# Tuning an antibody Fv against peptidase inhibitor I78

The target is peptidase inhibitor I78 from Brevundimonas: MNPTADLCRAGEMQWLVGKPKTEIPVPVDVVSRRVTCTTCPVTEDYSPTRLNIFFNEQTSVVEQVRCG

The starting binder, with its heavy chain (HC) and light chain (LC) each numbered sequentially, is: VH: QVQLVQSGAEVKKPGSSVKVSCKASGGSFSRQVYHWVRQAPGQGLEWMGEIYPVLGEIDYNQRFKGRVTITADESTSTAYMELSSLRSEDTAVYYCARPPSSVASAKNTIWGQGTLVTVSS VL: DIVMTQTPLSLSVTPGQPASISCRSSQSLLHSDGKTYLHWYLQKPGQSPQLLIYEVSNRASGVPDRFSGSGSGTDFTLKISRVEAEDVGVYYCMQVSNKTLTFGQGTKLEIK

This is the structural model for those sequences.
């Protein structure tokens, strides 16, 4: 496996950065997605196929989209 | 203003197939999730599956796996649901929808008008 | 698969009186992100379903505050504090988990 592979397709989801959290789509595959605030507690496990979408709790704006 | 406009009612014979279309207007079609839900006369709602065009992801209700095919055409902003090997039990109104997510608001939640498919001999 | 069970399946209410609808899931709906993807829809006669409550307790835009949702884990409740004539229709709970989306059977609300 190529360690730089984007297994959660985060690259195709970067358009979310700067959008309100209300624009975040959540498909039925909820376990492969994690939507939470930038300062909220998350599990410490790493999953290369899980899409993480982090929004700022105060502004409600998406700040980061990454695999993990 | 986003709208979902579905194709018109159809009458089908058992054993045939139907393909219902759902045209989205006013937005980034591929960036949204589209669901298909049906409702037999006098019955409850039944989820059939979804498509997320930007990622090419498709998920089906296992009750329909093998008979349902969900596709999307980004150039026309249209989602499709095809149900094969039709039976009389498949008579229902078929809806496409952009239902809410964990952070969705009502403004991102819309349903098409529904498409009546009647399966009769 | 997760089974969603609504009770009652039919409810006849005098206008101005409260109504309560229960929805139970066959397994916990709490996800690892701390959220519960349990939603409530109303389908008025002759209409497409419309969202009332999302993520257990959040009212959708334009939904009157006489509607409220609560619950956790496997047990969820929709309450209408004072039923009005416009509230007639079929109420559905719905869950999203593990690549599946499941509706409850529906609860038909009628005015007595």
């Amino acid at each position: 496996m190529n360690p730089t592979a984007d297994l959660c397709r985060a690259g195709e989801m970067q358009w979310l950065v700067g959008k309100p959290k209300t624009e975040i789509p959540v498909p039925v595959d909820v376990v492969s997605r994690r939507v939470t605030c930038t300062t909220c507690p998350v599990t410490e496990d790493y999953s290369p196929t899980r899409l993480n979408i982090f929004f700022n709790e105060q502004t409600s704006v998406v700040e980061q989209v990454r695999c993990g | 203003q986003v709208q979902l406009v579905q194709s018109g009612a159809e009458v089908k014979k058992p054993g045939s197939s139907v393909k219902v279309s759902c045209k989205a207007s006013g937005g980034s079609f591929s960036r949204q999730v589209y669901h298909w839900v049906r409702q037999a006369p006098g019955q409850g709602l039944e989820w059939m599956g979804e498509i997320y065009p930007v990622l090419g992801e498709i998920d089906y209700n296992q009750r329909f796996k093998g008979r349902v095919t969900i596709t999307a055409d980004e150039s026309t902003s249209t989602a499709y649901m095809e149900l094969s090997s039709l039976r009389s039990e498949d008579t229902a109104v078929y809806y496409c929808a952009r239902p809410p997510s964990s952070v969705a608001s009502a403004k991102n939640t819309i349903w098409g008008q529904g498409t009546l498919v009647t399966v009769s001999s | 698969d997760i089974v969603m069970t609504q009770t009652p399946l039919s409810l006849s209410v005098t206008p101005g009186q409260p109504a309560s609808i229960s929805c139970r899931s066959s397994q916990s709906l709490l996800h690892s992100d701390g959220k519960t993807y349990l939603h409530w829809y109303l389908q008025k006669p002759g209409q497409s379903p419309q969202l009332l409550i999302y993520e257990v307790s959040n009212r959708a835009s334009g939904v009157p505050d006489r509607f409220s949702g609560s619950g956790s884990g496997t047990d969820f409740t929709l309450k209408i504090s004072r039923v009005e004539a416009e509230d007639v229709g079929v109420y559905y709970c719905m869950q999203v988990s593990n690549k599946t989306l499941t509706f409850g059977q529906g609860t038909k609300l009628e005015i007595k």

All structures and binding outcomes here are computed predictions, not measurements.

## Loops around the target's Lys21–Val30 stretch

Problem: Does a candidate with HC V33L and HC S102F gain or lose affinity relative to the start?

Solution: It gains predicted affinity, and both edits are kept. In CDR-H1, Leu33 extends contact from target Pro27 to Pro25 and Val26. In CDR-H3, Ser102 only grazes target Val26, whereas Phe102 lies against Lys21, Ile24, Val35 and Phe55 and forms a backbone hydrogen bond with Ile24. Together they probably bury more nonpolar surface.

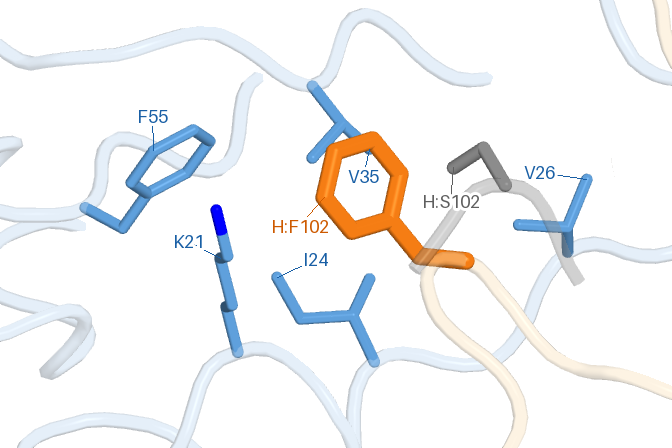
HC S102F, old side chain gray and new orange, with target Lys21, Ile24, Val26, Val35 and Phe55 in blue. In every panel, a dashed line is a polar contact in that particular model; the text counts only contacts that most of the models share.

Problem: Say whether HC N108Q raises binding.

Solution: It doesn't; predicted binding falls sharply, so the edit is dropped. Asn108 in CDR-H3 hydrogen-bonds to the backbone of target Thr22. The longer glutamine may not fit, but this candidate has no reliable bound structure to inspect.

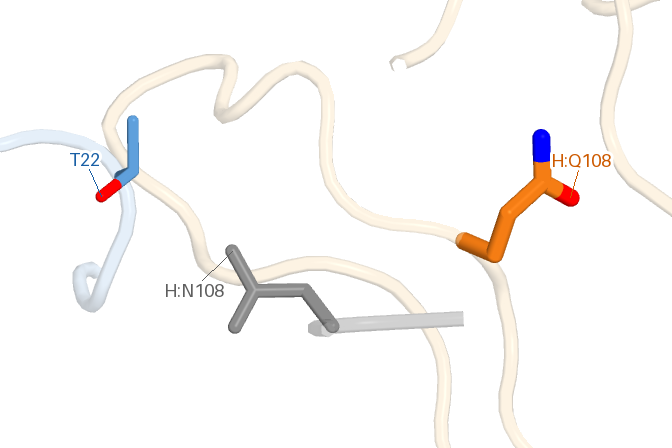
HC N108Q overlaid on the earlier pose, beside target Thr22.

Problem: With HC L33Y and LC H31Y, does the candidate retain less affinity than the best design so far?

Solution: Yes, it is predicted to retain less, and neither edit stays. HC Tyr33 keeps leucine's contacts and adds a hydrogen bond to target Arg33. However, HC Glu50 loses target Pro27, and LC Tyr31 in CDR-L1 lacks histidine's contact with Val30. Either bulky ring could be responsible.

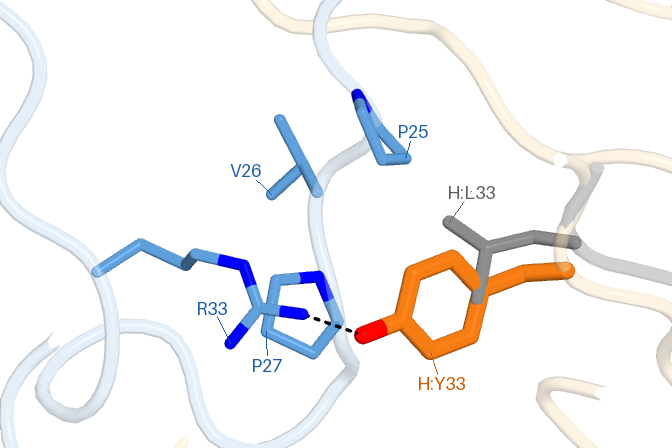
HC L33Y with target Pro25, Val26, Pro27 and Arg33.

Problem: Do LC H31M and LC S97F make the binder bind better?

Solution: No, modelled binding stays about the same, and neither is adopted. LC Met31 touches target Val30 as histidine does. In CDR-L3, Ser97 merely brushes target Val28, and Phe97 finds no lasting partner, so its larger surface apparently goes unused.

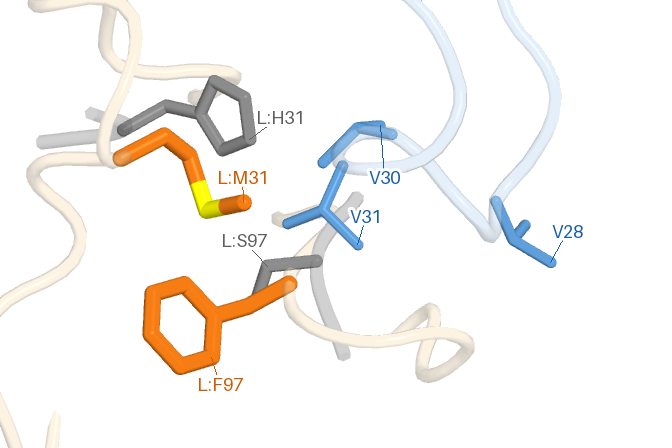
LC H31M and LC S97F with target Val28, Val30 and Val31.

Problem: Would HC E50D be a gain or a loss for binding?

Solution: A large predicted loss, so Glu50 stays. This CDR-H2 residue rests against target Pro27 and Val28 and hydrogen-bonds to the Val28 backbone. Aspartate keeps the charge but is one carbon shorter and may not reach, though the candidate cannot be placed with confidence.

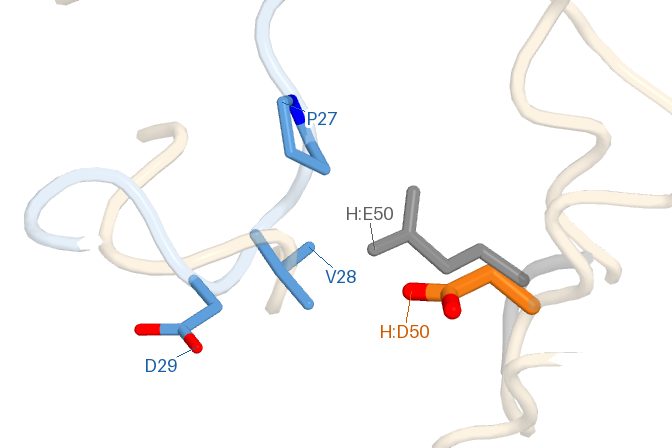
HC E50D overlaid on the earlier pose, with target Pro27, Val28 and Asp29.

Problem: You are considering ordering the HC V103T candidate. Does it bind better or worse than the best design so far?

Solution: Neither; predicted binding is about the same, and valine stays. Val103 in CDR-H3 sits against target Lys21 and Thr22, which the more polar threonine only skims. HC Asn108 also loses its hydrogen bond to Thr22, suggesting that this bond is dispensable.

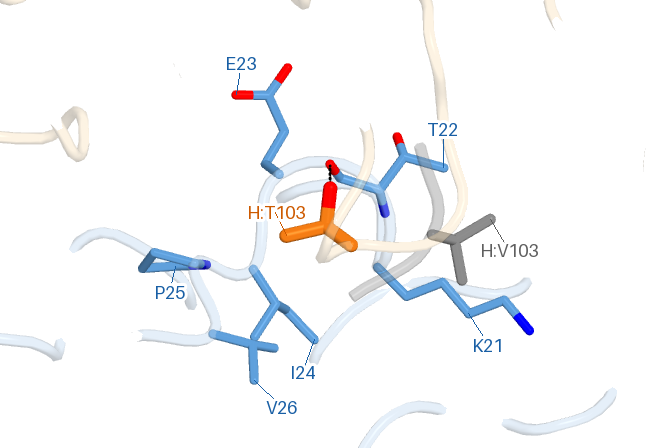
HC V103T with target residues Lys21 through Val26.

## Around the target's Arg9–Pro25 stretch

Problem: Does a candidate with HC R31A and LC S97L gain or lose affinity?

Solution: It loses a great deal of predicted affinity, and both edits are discarded. Arg31 in CDR-H1 lies against target Trp15, while LC Ser97 hardly reaches Val28. Losing arginine's long side chain against an aromatic ring is a plausible cause, but the edits come together and yield no trustworthy pose.

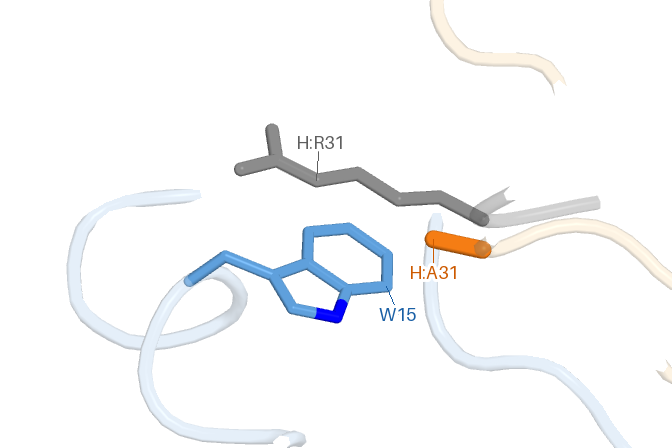
HC R31A overlaid on the earlier pose, beside target Trp15.

Problem: Say whether HC V103P raises binding.

Solution: It doesn't; computed binding is essentially flat, and valine remains. Proline, also compact and nonpolar, preserves the contacts with target Lys21 and Thr22.

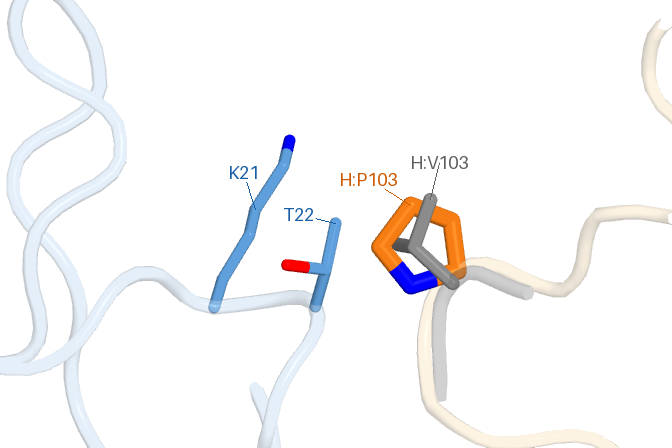
HC V103P with target Lys21 and Thr22.

Problem: With HC Y52L and HC K107S, does the candidate retain less affinity than the best design so far?

Solution: No, it is predicted to hold more, and both edits carry forward. In CDR-H2, Tyr52 touches target Met13 and Pro25, while Leu52 keeps only Pro25. Position 107 in CDR-H3 has no consistent contact as lysine or serine. The contacts do not explain this gain.

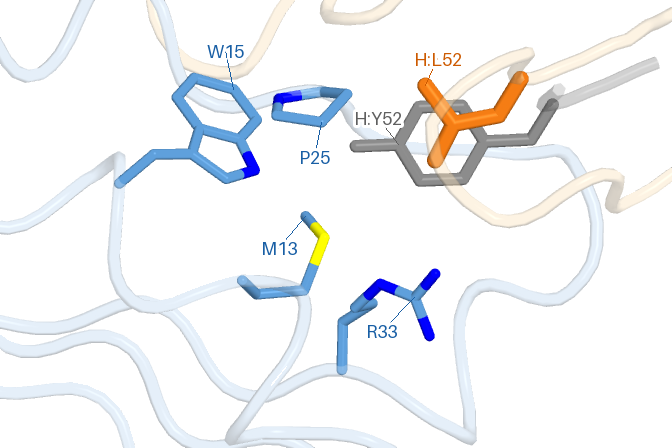
HC Y52L with target Met13, Trp15, Pro25 and Arg33.

Problem: Do HC S101N and HC V103A make the binder bind better?

Solution: Yes, predicted binding goes up, and both CDR-H3 edits stay. Asn101 keeps serine's hydrogen bond to the target Thr22 backbone and adds contact with Glu23 and Ile24. Ala103 retains target Lys21 but releases Thr22. The added packing may outweigh the hydrogen bonds lost from HC Asn108 to target Thr22 and from LC Lys35 to target Val35, though neither edit is tested alone.

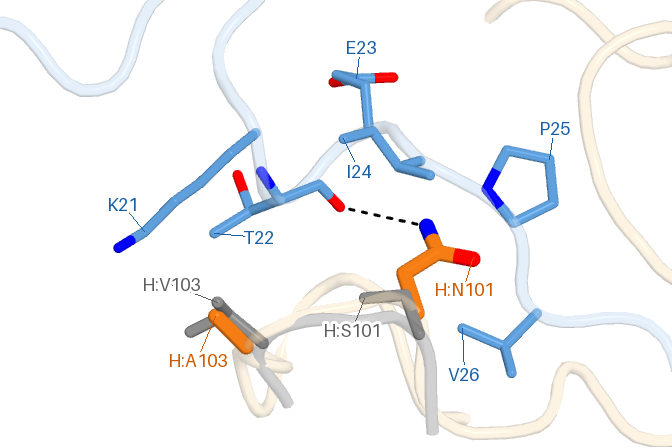
HC S101N and HC V103A with target residues Lys21 through Val26.

Problem: Would HC L55F be a gain or a loss?

Solution: A large loss in modelled binding, so leucine stays. Both residues at this CDR-H2 position touch target Arg9, Glu12 and Met13 and make a backbone hydrogen bond to Arg9. HC Val54 even gains contact with target Trp15. These contacts leave the drop unexplained.

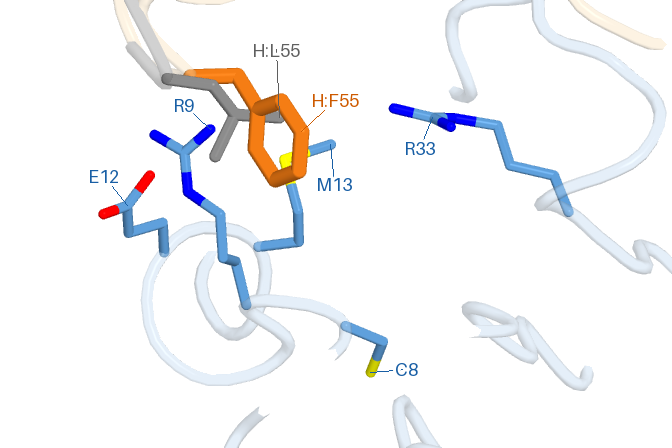
HC L55F with target Arg9, Glu12 and Met13.

## Across the target's Lys21–Val35 stretch

Problem: Before you order HC L33V with HC F102S, would you expect better or worse binding than the best design so far?

Solution: Worse; predicted binding drops, and these reversions are rejected. HC Val33 loses target Val26. HC Ser102 touches Val26 but gives up Lys21, Ile24, Val35, Phe55 and the backbone bond to Ile24. This again suggests that the larger nonpolar pair covers the surface better.

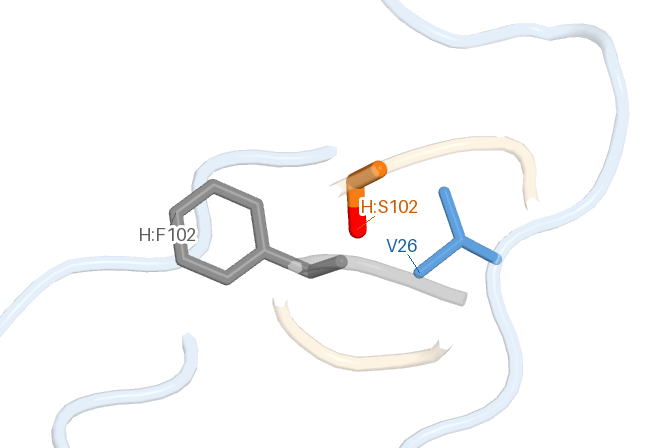
HC F102S beside target Val26, with the earlier binder overlaid on the new pose.

Problem: Does a candidate with HC P100H and LC T100I gain or lose affinity?

Solution: It loses predicted affinity and is set aside. In CDR-H3, His100 lacks proline's faint contact with target Val26. In CDR-L3, isoleucine grazes target Val28 just as threonine does. HC Asn101 loses its Thr22 bond and Ile24 contact, so proline may help shape that loop, although the edits are not separated.

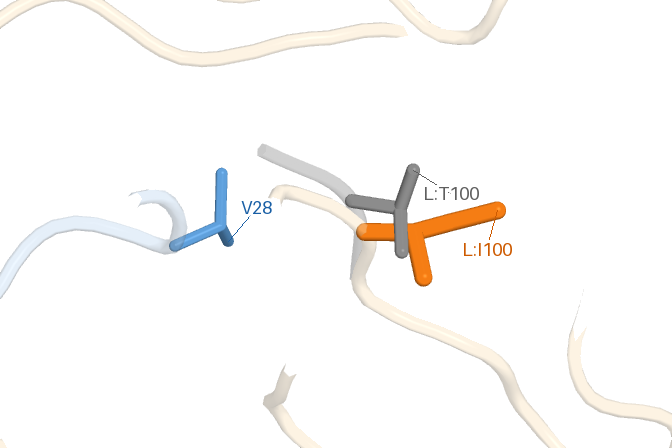
LC T100I beside target Val28.

Problem: Say whether HC D59G with LC N98S raises binding.

Solution: It doesn't; it lowers predicted binding, and neither edit stays. Glycine removes the CDR-H2 side chain resting on target Val28. In CDR-L3, Asn98 brushes target Val28 and Val30, and Ser98 only Val28. HC Leu33 also loses target Pro25 and Val26, suggesting a wider loosening.

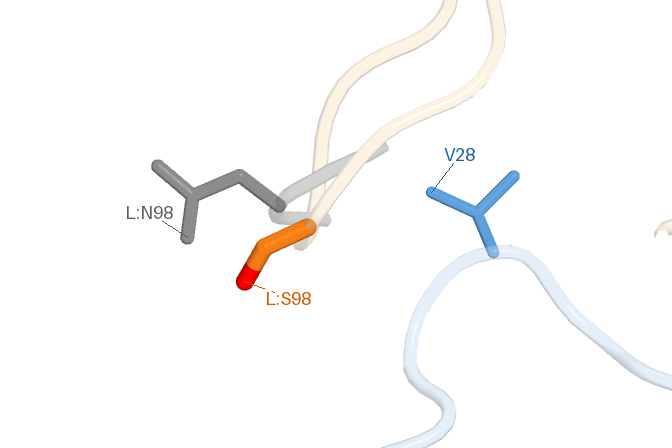
LC N98S beside target Val28, with the earlier binder overlaid on the new pose.

Problem: With HC N101W and HC A103S, does the candidate retain less affinity than the best design so far?

Solution: Yes, its computed affinity is lower, and it is dropped. HC Trp101 trades asparagine's contacts with target Thr22–Ile24 for Val26–Val28, bonding to the Val26 backbone. HC Ser103 touches target Thr22 instead of Lys21. HC Phe102 loses its backbone bond to Ile24, so the pair may pull CDR-H3 out of alignment.

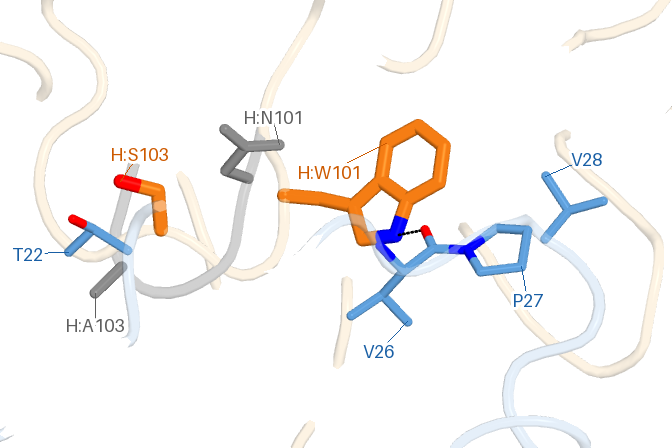
HC N101W and HC A103S with target Thr22 and Val26–Val28, the earlier binder overlaid on the new pose.

Problem: Does LC K35N make the binder bind better?

Solution: Yes, predicted binding rises, and the edit is kept. Lys35 in CDR-L1 has no stable contact at this stage, whereas Asn35 hydrogen-bonds to the target Val35 backbone. LC His31 also gains a bond to the target Arg33 backbone. A short amide is probably easier to hold in place than a flexible lysine.

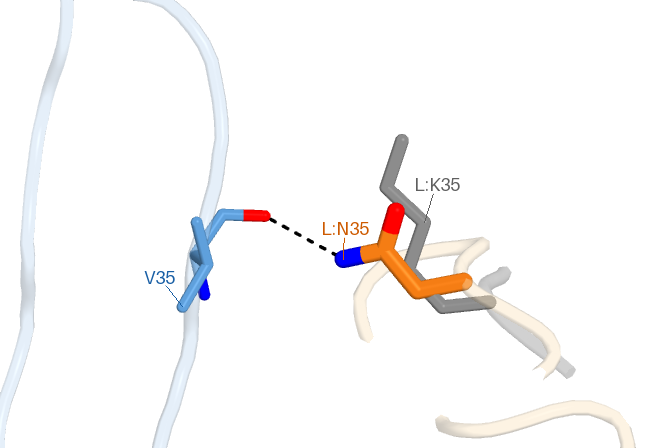
LC K35N beside target Val35.

## The whole interface

The best design overall carries HC V33L, Y52L, S101N, S102F, V103A and K107S, plus LC K35N. It is predicted to bind far better than the start, with a confidently modelled interface.

Its sequence is: VH: QVQLVQSGAEVKKPGSSVKVSCKASGGSFSRQLYHWVRQAPGQGLEWMGEILPVLGEIDYNQRFKGRVTITADESTSTAYMELSSLRSEDTAVYYCARPPNFAASASNTIWGQGTLVTVSS VL: DIVMTQTPLSLSVTPGQPASISCRSSQSLLHSDGNTYLHWYLQKPGQSPQLLIYEVSNRASGVPDRFSGSGSGTDFTLKISRVEAEDVGVYYCMQVSNKTLTFGQGTKLEIK

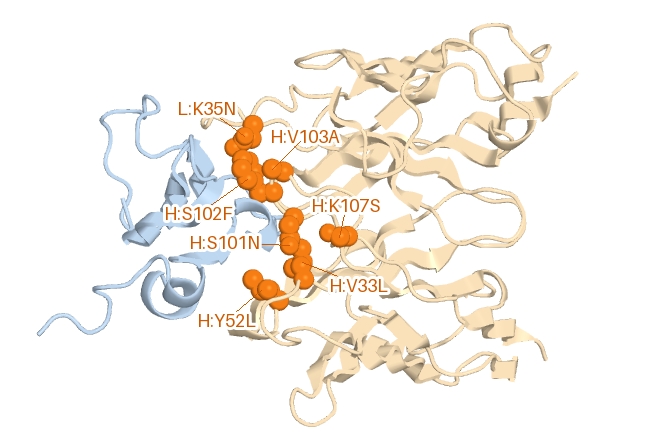
The final complex, target pale blue and binder pale orange, with side chains that differ from the start as orange spheres.

The predictions favor nonpolar coverage: HC Phe102 against target Lys21, Ile24, Val35 and Phe55, paired with HC Leu33 at Pro27. Leucine also suits HC 55 and, alongside HC Ser107, HC 52. Target Val28 stays enclosed by HC Trp47, Glu50 and Asp59 and LC Val96 and Leu101.

They also favor polar side chains sized to reach the target's backbone: HC Glu50 to Val28, HC Asn101 to Thr22 and LC Asn35 to Val35. HC 103 accepts several compact residues.

The clearest edits to avoid are HC E50D, N108Q and L55F, each seemingly conservative yet predicted to be very costly. Less certainly, paired edits argue against large rings at HC 33 and 101, and for preserving HC Arg31, Asp59 and Pro100.